Mutating a nanobody against a Fusarium cyanovirin-N domain protein

The target was a cyanovirin-N domain-containing protein from Fusarium. Its site combined strands and loops rich in aromatic and other nonpolar side chains.

Target sequence: MHVSSTLLLPLSLVAFSSALRTGCRDGEVAVGTWQTCTLGDPRGGPSCGDLHATIYANDCGMISYSRNEGDICDVDGGWPSGYGLRCDNNNPSIAYTTGGNFGNCYRKGTNCSPIPFTHYYASWCCSRL

Starting nanobody: QVQLVESGGGSVQAGGSLRLSCAASGSTSSIKLMGWFRQAPGKEREGVAALSTSDGKTYYANSVKGRFTVSLDNAKNTVYLQMNSLKPEDTALYYCAATALDLRDDGYYNPEGYWGQGTQVTVSA

The two are predicted to dock like this:
Amino acid sequence: MHVSSTLLLPLSLVAFSSALRTGCRDGEVAVGTWQTCTLGDPRGGPSCGDLHATIYANDCGMISYSRNEGDICDVDGGWPSGYGLRCDNNNPSIAYTTGGNFGNCYRKGTNCSPIPFTHYYASWCCSRL
Amino acid sequence: QVQLVESGGGSVQAGGSLRLSCAASGSTSSIKLMGWFRQAPGKEREGVAALSTSDGKTYYANSVKGRFTVSLDNAKNTVYLQMNSLKPEDTALYYCAATALDLRDDGYYNPEGYWGQGTQVTVSA
């Protein structure tokens, strides 16, 4: 029972009914980015910078991200020890985590919801190797 | 957990200035961005200004560049919005907002958004 989660979270039934997921299969991870944005015009596109390659759990939790600015396959280093991405032909091929490695990556267009100043995009799913 | 409390709103004549403050409390070391949104009656909420706590980089909506300045006092965990050369079009409810990466028990991070209650700014012609 998650009674404690209702004490820390608003008592919003919406949170229970719309839990975020990447759309990847059970046991997979997602690969994408998070990005700092100001939301000056929600329909006209915000001013964005600070793009970071990111590995997501299926509940949109951030397993890890590179501290260096860069897109998924453009970033060089910046990962905590044991985490990272390998790319082949500008596509992610392996996601490294301390809990195991994930490969056989495929495109899956999914988005974790934005929060203030930040957009979260998960664009690949990778299966446990 | 982060709490945000705004202050400094009020009424001012066009051409005037106001300074908004937003004090953050709780798990403030997890905050990665702080800043301001606003919402005028009948309009969608829009971002105004933001500041990254890691490198101090600032971001501004085009409509406020050169007139508004966002800044951070790390010792007080307080972000400010200095608003100069105010126009009637700046009339809105101003919200402080923050993005944090909250550490989970499994070592992953939850990105979380926090909002203040808002403070009214009214600019008379």
């Amino acid at each position: 029972m998650h009674v404690s989660s209702t004490l820390l979270l608003p008592l919003s039934l919406v949170a229970f009914s719309s839990a975020l997921r990447t759309g990847c299969r059970d046991g997979e991870v997602a690969v994408g980015t998070w990005q700092t944005c100001t939301l000056g015009d929600p329909r006209g596109g915000p001013s964005c910078g600070d793009l970071h390659a990111t590995i997501y759990a299926n509940d949109c939790g951030m397993i890890s991200y590179s501290r260096n600015e860069g897109d998924i396959c453009d970033v060089d280093g910046g990962w905590p020890s044991g985490y990272g991405l390998r790319c082949d032909n500008n596509n992610p091929s392996i996601a490294y985590t301390t809990g195991g490695n994930f490969g056989n990556c495929y495109r899956k267009g999914t988005n974790c919801s934005p929060i203030p100043f930040t957009h979260y995009y998960a664009s690949w799913c990778c299966s446990r190797l | 957990q982060v709490q945000l409390v705004e202050s400094g709103g009020g009424s001012v004549q066009a051409g005037g200035s106001l300074r908004l403050s937003c004090a953050a409390s709780g798990s403030t070391s997890s905050i990665k961005l702080m800043g301001w949104f606003r919402q005028a009656p009948g309009k969608e909420r829009e971002g105004v200004a933001a500041l990254s706590t890691s490198d101090g980089k600032t971001y501004y909506a085009n409509s406020v560049k050169g007139r508004f300045t966002v800044s951070l006092d790390n010792a007080k965990n307080t972000v400010y919005l200095q608003m100069n050369s105010l126009k009637p079009e700046d009339t809105a409810l101003y919200y402080c907002a923050a993005t944090a990466l909250d550490l989970r028990d499994d070592g992953y991070y939850n990105p979380e958004g926090y909002w203040g209650q808002g403070t009214q700014v009214t600019v008379s012609a």

All structures and effects on binding here are computed estimates, not measurements. Residues are numbered sequentially along each chain, not by an antibody scheme.

At the start, the target's Pro116–Phe117 loop segment lay against binder residues Leu33, Phe37, Ala50, Ala97 and Trp115. The binder's Tyr59 met target Thr36 and Thr38, while its long third binding loop, CDR3, reached target Met62, Tyr65 and Tyr120. All mutations were made in the binder.

1. In the model, p.Leu101Phe appeared to leave the nanobody better at binding. Leucine had touched target Tyr65, whereas phenylalanine also reached Trp34 and Met62. Its broad ring probably suited these aromatic and sulfur-containing neighbours. The mutant became the best design so far.

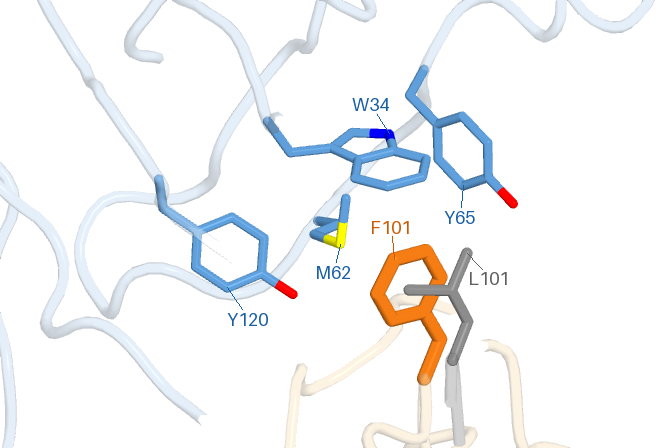
The p.Leu101Phe site, with the old side chain gray, the new one orange, and target Trp34, Met62, Tyr65 and Tyr120 blue. These views use one predicted model apiece and draw its polar contacts as dashes; only those that persist from model to model count as bonds in the text.

2. Together, p.Leu33Phe, p.Ala98Ser and p.Pro111Glu seemed highly unfavorable to predicted binding. Leu33 had rested on target Thr36 and Phe117, and Pro111 on Met62 and Tyr120, while Ala98 made little contact. No reliable pose emerged. A charge on that nonpolar patch may have been costly, but the mutations were not separated.

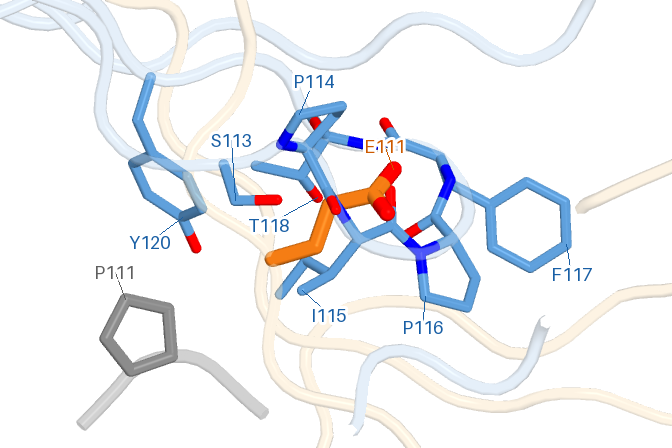
The p.Pro111Glu mutation laid onto the earlier pose, near target Ile115, Pro116, Phe117 and Tyr120.

3. With p.Lys32Phe, p.Tyr108Gly and p.Pro111Glu, the nanobody was predicted to bind far less strongly, and its placement was uncertain. Lys32 had only grazed target Tyr65, but glycine removed the ring that had covered target Ala57 and Ile63. Glu111 was again a suspect, though not an isolated one.

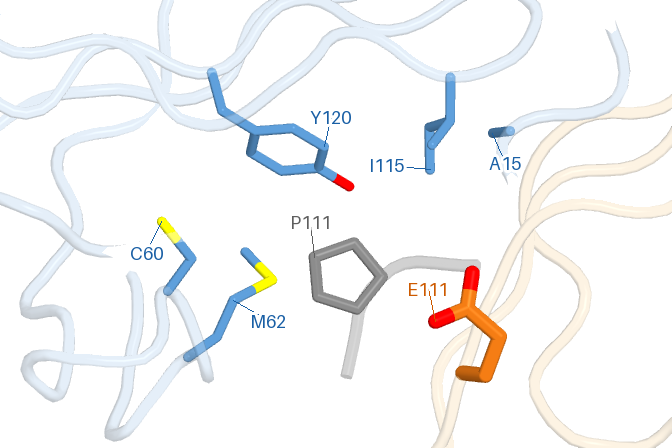
The p.Pro111Glu mutation laid onto the earlier pose, near target Met62, Ile115 and Tyr120.

4. In the p.Tyr59Phe mutant, the modelled hold on the target was weaker. Without its hydroxyl, the ring moved from target Thr36 and Thr38 to Thr38 and Leu39, and the pose shifted. Binder Phe101 exchanged target Met62 and Tyr65 for Thr36, and binder Arg104 lost its salt bridge to target Asp59. New contacts from binder Tyr108 to target Tyr65 and Arg67 apparently did not compensate.

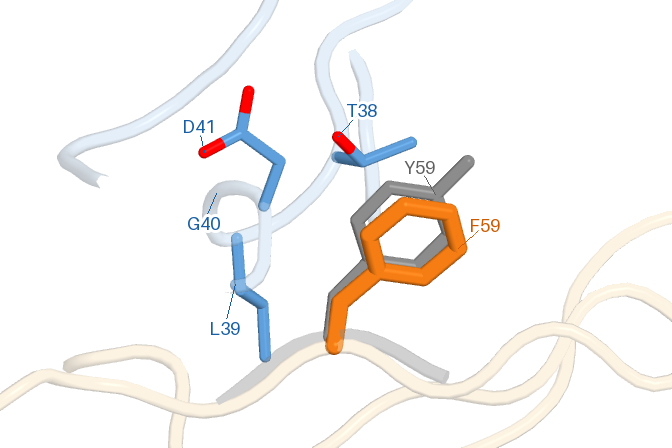
The p.Tyr59Phe site near target Thr38 and Leu39, with the old binder laid onto the new pose.

5. Per the model, p.Gly113Leu probably impaired recognition severely. Gly113 had lain at the edge of target Ile115 and Pro116, and the mutant had no dependable pose. So slight a contact did not explain the loss, although the loop may have needed glycine's small size or backbone freedom.

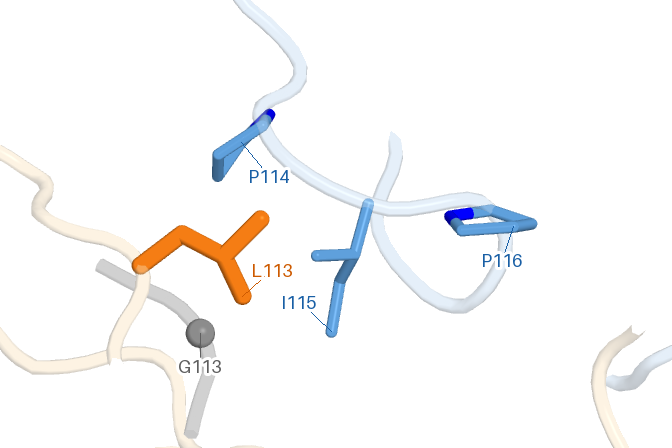
The p.Gly113Leu site with target Pro114, Ile115 and Pro116.

6. The mutant carrying p.Tyr59Arg, p.Ala97Leu and p.Tyr109Leu was expected to bind far less avidly than the best design so far. Tyr59 had contacted target Thr36 and Thr38, Ala97 had sat against Pro116 and Phe117, and Tyr109 had formed a backbone-to-backbone hydrogen bond with Met62. Leu97 may have crowded a close fit, but the new arrangement was too uncertain to tell.

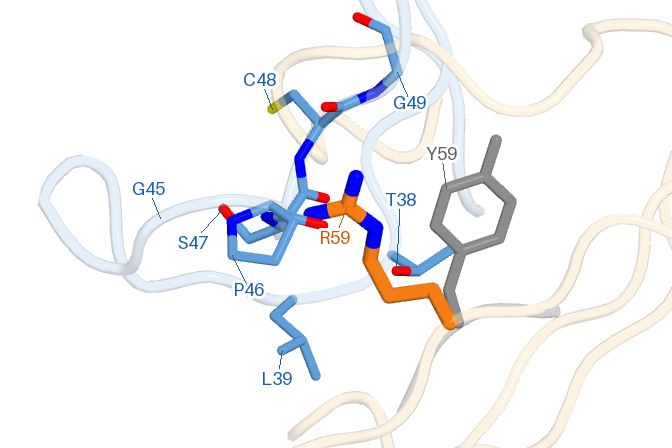
The p.Tyr59Arg mutation laid onto the earlier pose, near target Thr38, Leu39 and Ser47.

7. In the model, p.Phe101Tyr, p.Pro111Ser and p.Gly113Lys appeared to leave the nanobody much worse at binding, with no settled pose. Phe101 had touched target Trp34, Met62 and Tyr65, and Pro111 had touched Met62 and Tyr120. Hydroxyls may have suited that surface poorly, or losing Gly113 may have been enough.

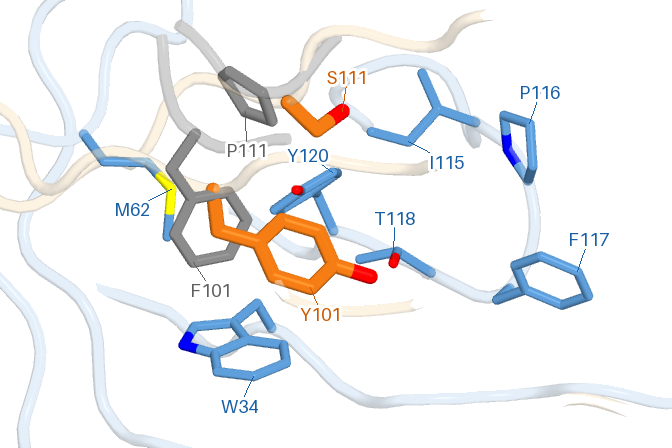
The p.Phe101Tyr and p.Pro111Ser mutations laid onto the earlier pose, near target Trp34, Met62 and Tyr120.

8. The combination of p.Lys32Gly, p.Tyr109Trp and p.Gly113Leu seemed strongly unfavorable to computed binding, and gave no trustworthy complex. Lys32 had been peripheral, and Tyr109 had bonded to target Met62 through its backbone. Because Leu113 alone had been very damaging, little could be inferred about the other mutations.

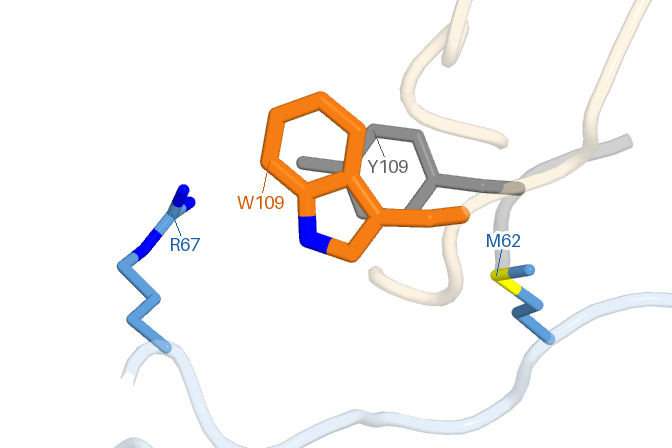
The p.Tyr109Trp site with target Met62 and Arg67.

9. Given p.Met34Tyr, p.Tyr109Pro and p.Gly113Ile, the nanobody was predicted to bind much less strongly and could not be placed reliably. Binder Met34 had only brushed target Phe117. Proline, which lacks an amide hydrogen, may have disturbed the backbone bond to target Met62, while isoleucine again put bulk at position 113.

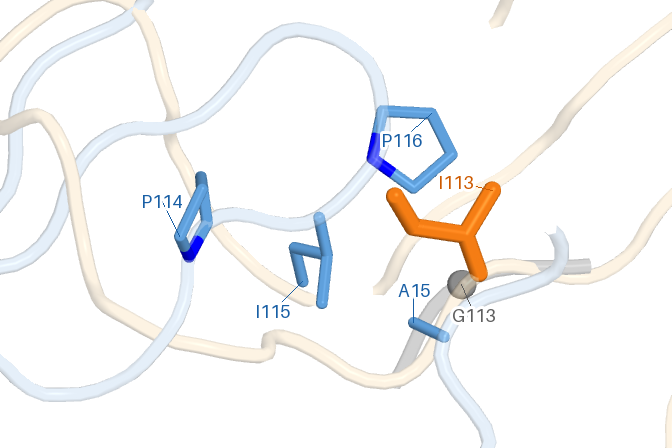
The p.Gly113Ile mutation laid onto the earlier pose, near target Pro114, Ile115 and Pro116.

10. With p.Tyr59Phe, p.Tyr108Asn and p.Tyr109Lys, the modelled hold was far stronger. In a shifted pose, Phe59 met target Thr38 and Leu39, and position 108 left Ala57 and Ile63 for Pro80. Position 109 lost its bond to target Met62 and only skimmed Tyr65. Binder Leu103 gained target His52 and Tyr65, binder Phe101 traded Met62 and Tyr65 for Thr36, and binder Thr99 lost Ile115. Since Phe59 alone had been unfavorable, the gain presumably required one or both CDR3 mutations. All three were carried forward.

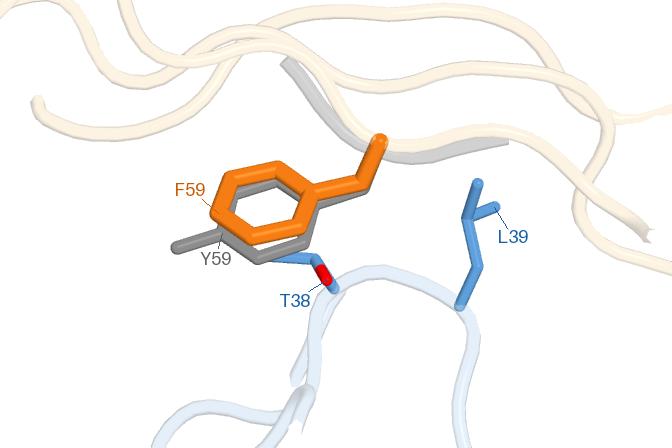
The p.Tyr59Phe site with target Thr38 and Leu39, the old binder being laid onto the new pose.

11. Per the model, p.Gly35Ser probably impaired recognition greatly, leaving the pose undetermined. Gly35 had made only marginal contact with target Phe117. Even a small side chain may have intruded on the space for that ring or disturbed the nanobody's own packing.

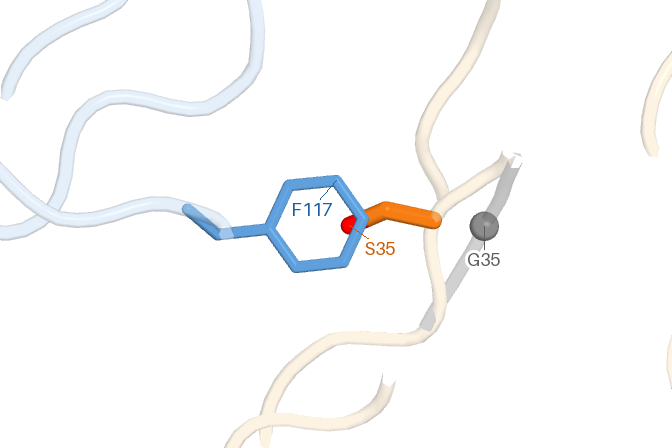
The p.Gly35Ser mutation laid onto the earlier pose, near target Phe117.

12. The mutant combining p.Thr99Val, p.Asp106Thr and p.Asn110Pro was expected to bind more avidly than the best design so far. Val99 and Pro110 stayed against target Phe117 and Met62, respectively, but gave up hydrogen bonds to the backbones of Pro116 and Met62. Thr106 reached target Arg67, whereas aspartate had lacked a steady partner. Binder Asn108 gained target Tyr65 as Leu103 and Pro111 lost it. Nonpolar packing and a stiffer loop may together have outweighed the lost bonds. All three mutations were kept.

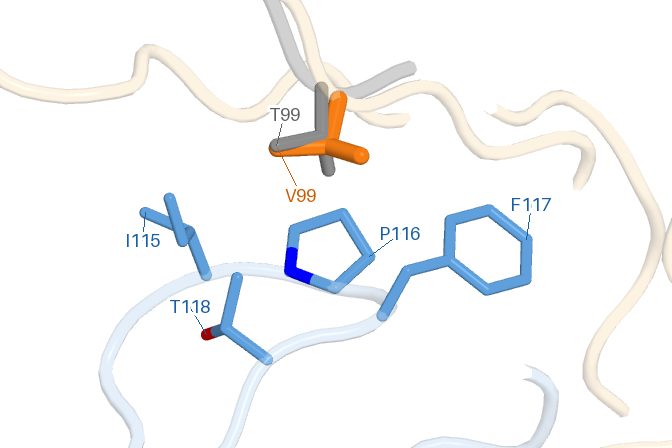
The p.Thr99Val site with target Ile115, Pro116, Phe117 and Thr118.

13. In the model, p.Gly35Leu, p.Phe59Gly and p.Pro111Arg appeared to make binding far worse, and no credible pose remained. They added bulk beside target Phe117, removed the ring on Thr38, and put a charge where proline had met Trp34 and Met62. Any of these could have been responsible.

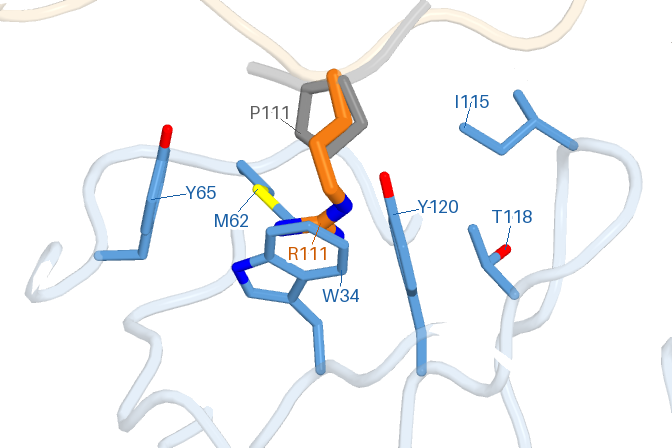
The p.Pro111Arg mutation laid onto the earlier pose, near target Trp34, Met62, Tyr65 and Tyr120.

14. Placed in the best design so far, p.Phe59Tyr, p.Leu103Ile and p.Gly113Glu seemed very unfavorable to predicted binding. Phe59 had lain on target Thr38 and Leu103 on His52, but their replacements could not be located with confidence. The result matched every earlier replacement of Gly113.

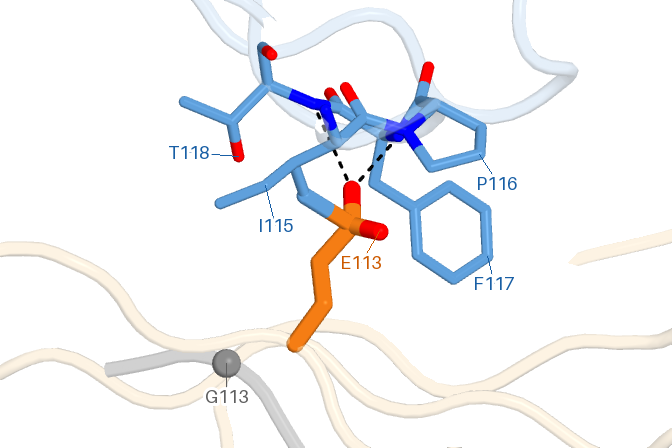
The p.Gly113Glu site with target Ile115, Pro116, Phe117 and Thr118.

15. After p.Pro110Leu, p.Pro111Lys and p.Glu112Lys, the nanobody was predicted to bind far less strongly, without a clear pose. Both prolines had contacted target Met62, Pro111 had also met Trp34, and Glu112 had scarcely reached Ile115. A looser, more positive loop probably suited this nonpolar surface poorly.

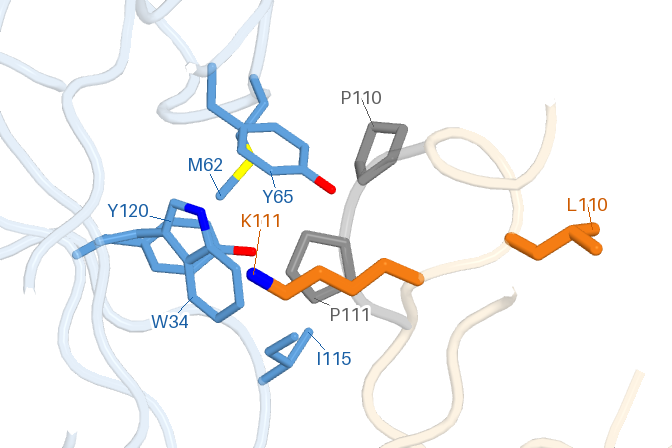
The p.Pro110Leu and p.Pro111Lys mutations laid onto the earlier pose, near target Trp34, Met62 and Ile115.

16. In the p.Ala98Arg mutant, the computed hold was much weaker and the pose unresolved. Alanine's faint contact with target Pro116 and Phe117 offered little explanation. A long, charged side chain may have disrupted the base of CDR3.

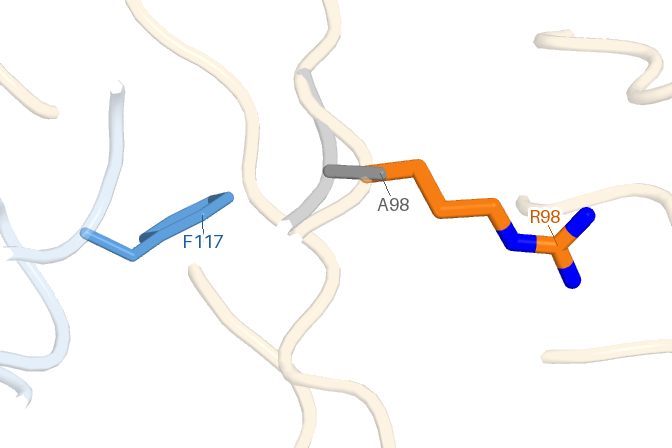
The p.Ala98Arg mutation laid onto the earlier pose, near target Phe117.

17. Per the model, p.Asp105Gln, p.Asn108Trp and p.Pro110Lys probably impaired recognition severely. Asn108 had hydrogen-bonded to target Arg67 and the backbones of Tyr65 and Gly78. In a different pose, Trp108 lay on target Ala57 and Ile63 instead. Lys110 left target Met62 for Gly61 and a bond to the Asp59 backbone, and position 105 lost its slight contact with Arg67. Losing the polar network plausibly contributed.

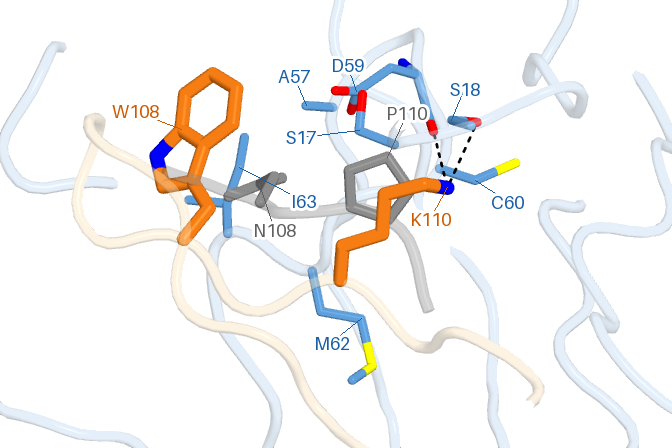
The p.Asn108Trp and p.Pro110Lys sites near target Ala57, Asp59, Met62 and Ile63, with the old binder laid onto the new pose.

18. The mutant bearing p.Leu33Lys, p.Ala97Val and p.Asn108Val was expected to bind far less avidly than the best design so far. Lys33 kept target Thr36, Thr38 and Phe117, adding Cys37 and a hydrogen bond to Thr38, which binder Ala50 no longer touched. Val97 retained target Pro116 and Phe117, but Val108 kept only Pro80. Losing asparagine's hydrogen bonds, or placing a charge beside Phe117, may have outweighed the added contacts.

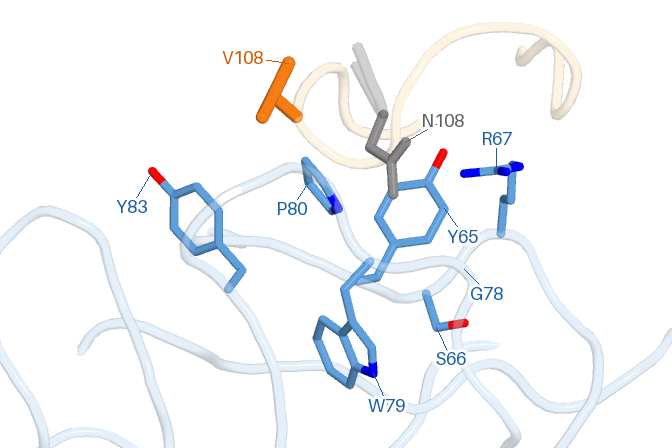
The p.Asn108Val site with target Tyr65, Arg67, Gly78 and Pro80.

The best design overall was mutant 12, predicted to bind far better than the start and with a confidently modelled interface. It carried p.Tyr59Phe, p.Thr99Val, p.Leu101Phe, p.Asp106Thr, p.Tyr108Asn, p.Tyr109Lys and p.Asn110Pro.

Final sequence: QVQLVESGGGSVQAGGSLRLSCAASGSTSSIKLMGWFRQAPGKEREGVAALSTSDGKTFYANSVKGRFTVSLDNAKNTVYLQMNSLKPEDTALYYCAAVAFDLRDTGNKPPEGYWGQGTQVTVSA

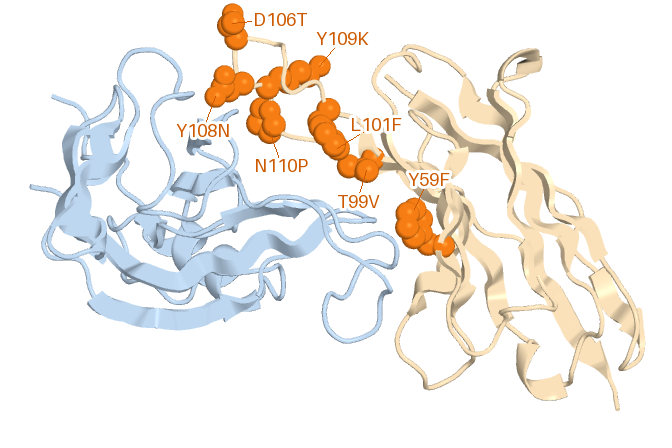
The whole final complex, with the target pale blue, the binder pale orange and side chains that differ from the start as orange spheres.

The predictions favored a nonpolar cradle for the target's Pro116–Phe117 segment, built from binder Leu33, Phe37, Ala50, Ala97, Val99 and Trp115. They also favored an aromatic ring at binder position 101 against target Trp34, with prolines at 110 and 111 over target Met62. Binder Leu103 covered target His52, and Phe59 covered Thr38, although that phenylalanine was favored only alongside Asn108 and Lys109.

Around target Tyr65, Arg67 and Gly78, the favored design used small polar side chains, with Asn108 supplying hydrogen bonds and Thr106 packing nearby, while the Lys109 backbone bonded to Tyr65. The clearest things to avoid were larger side chains at binder Gly35, Ala98 and Gly113, where single mutations sharply lowered predicted binding despite minimal contact. Less directly, the combined mutants argued against polar or charged replacements for Pro111, against changing Leu33 or enlarging Ala97, and against nonpolar replacements for Asn108.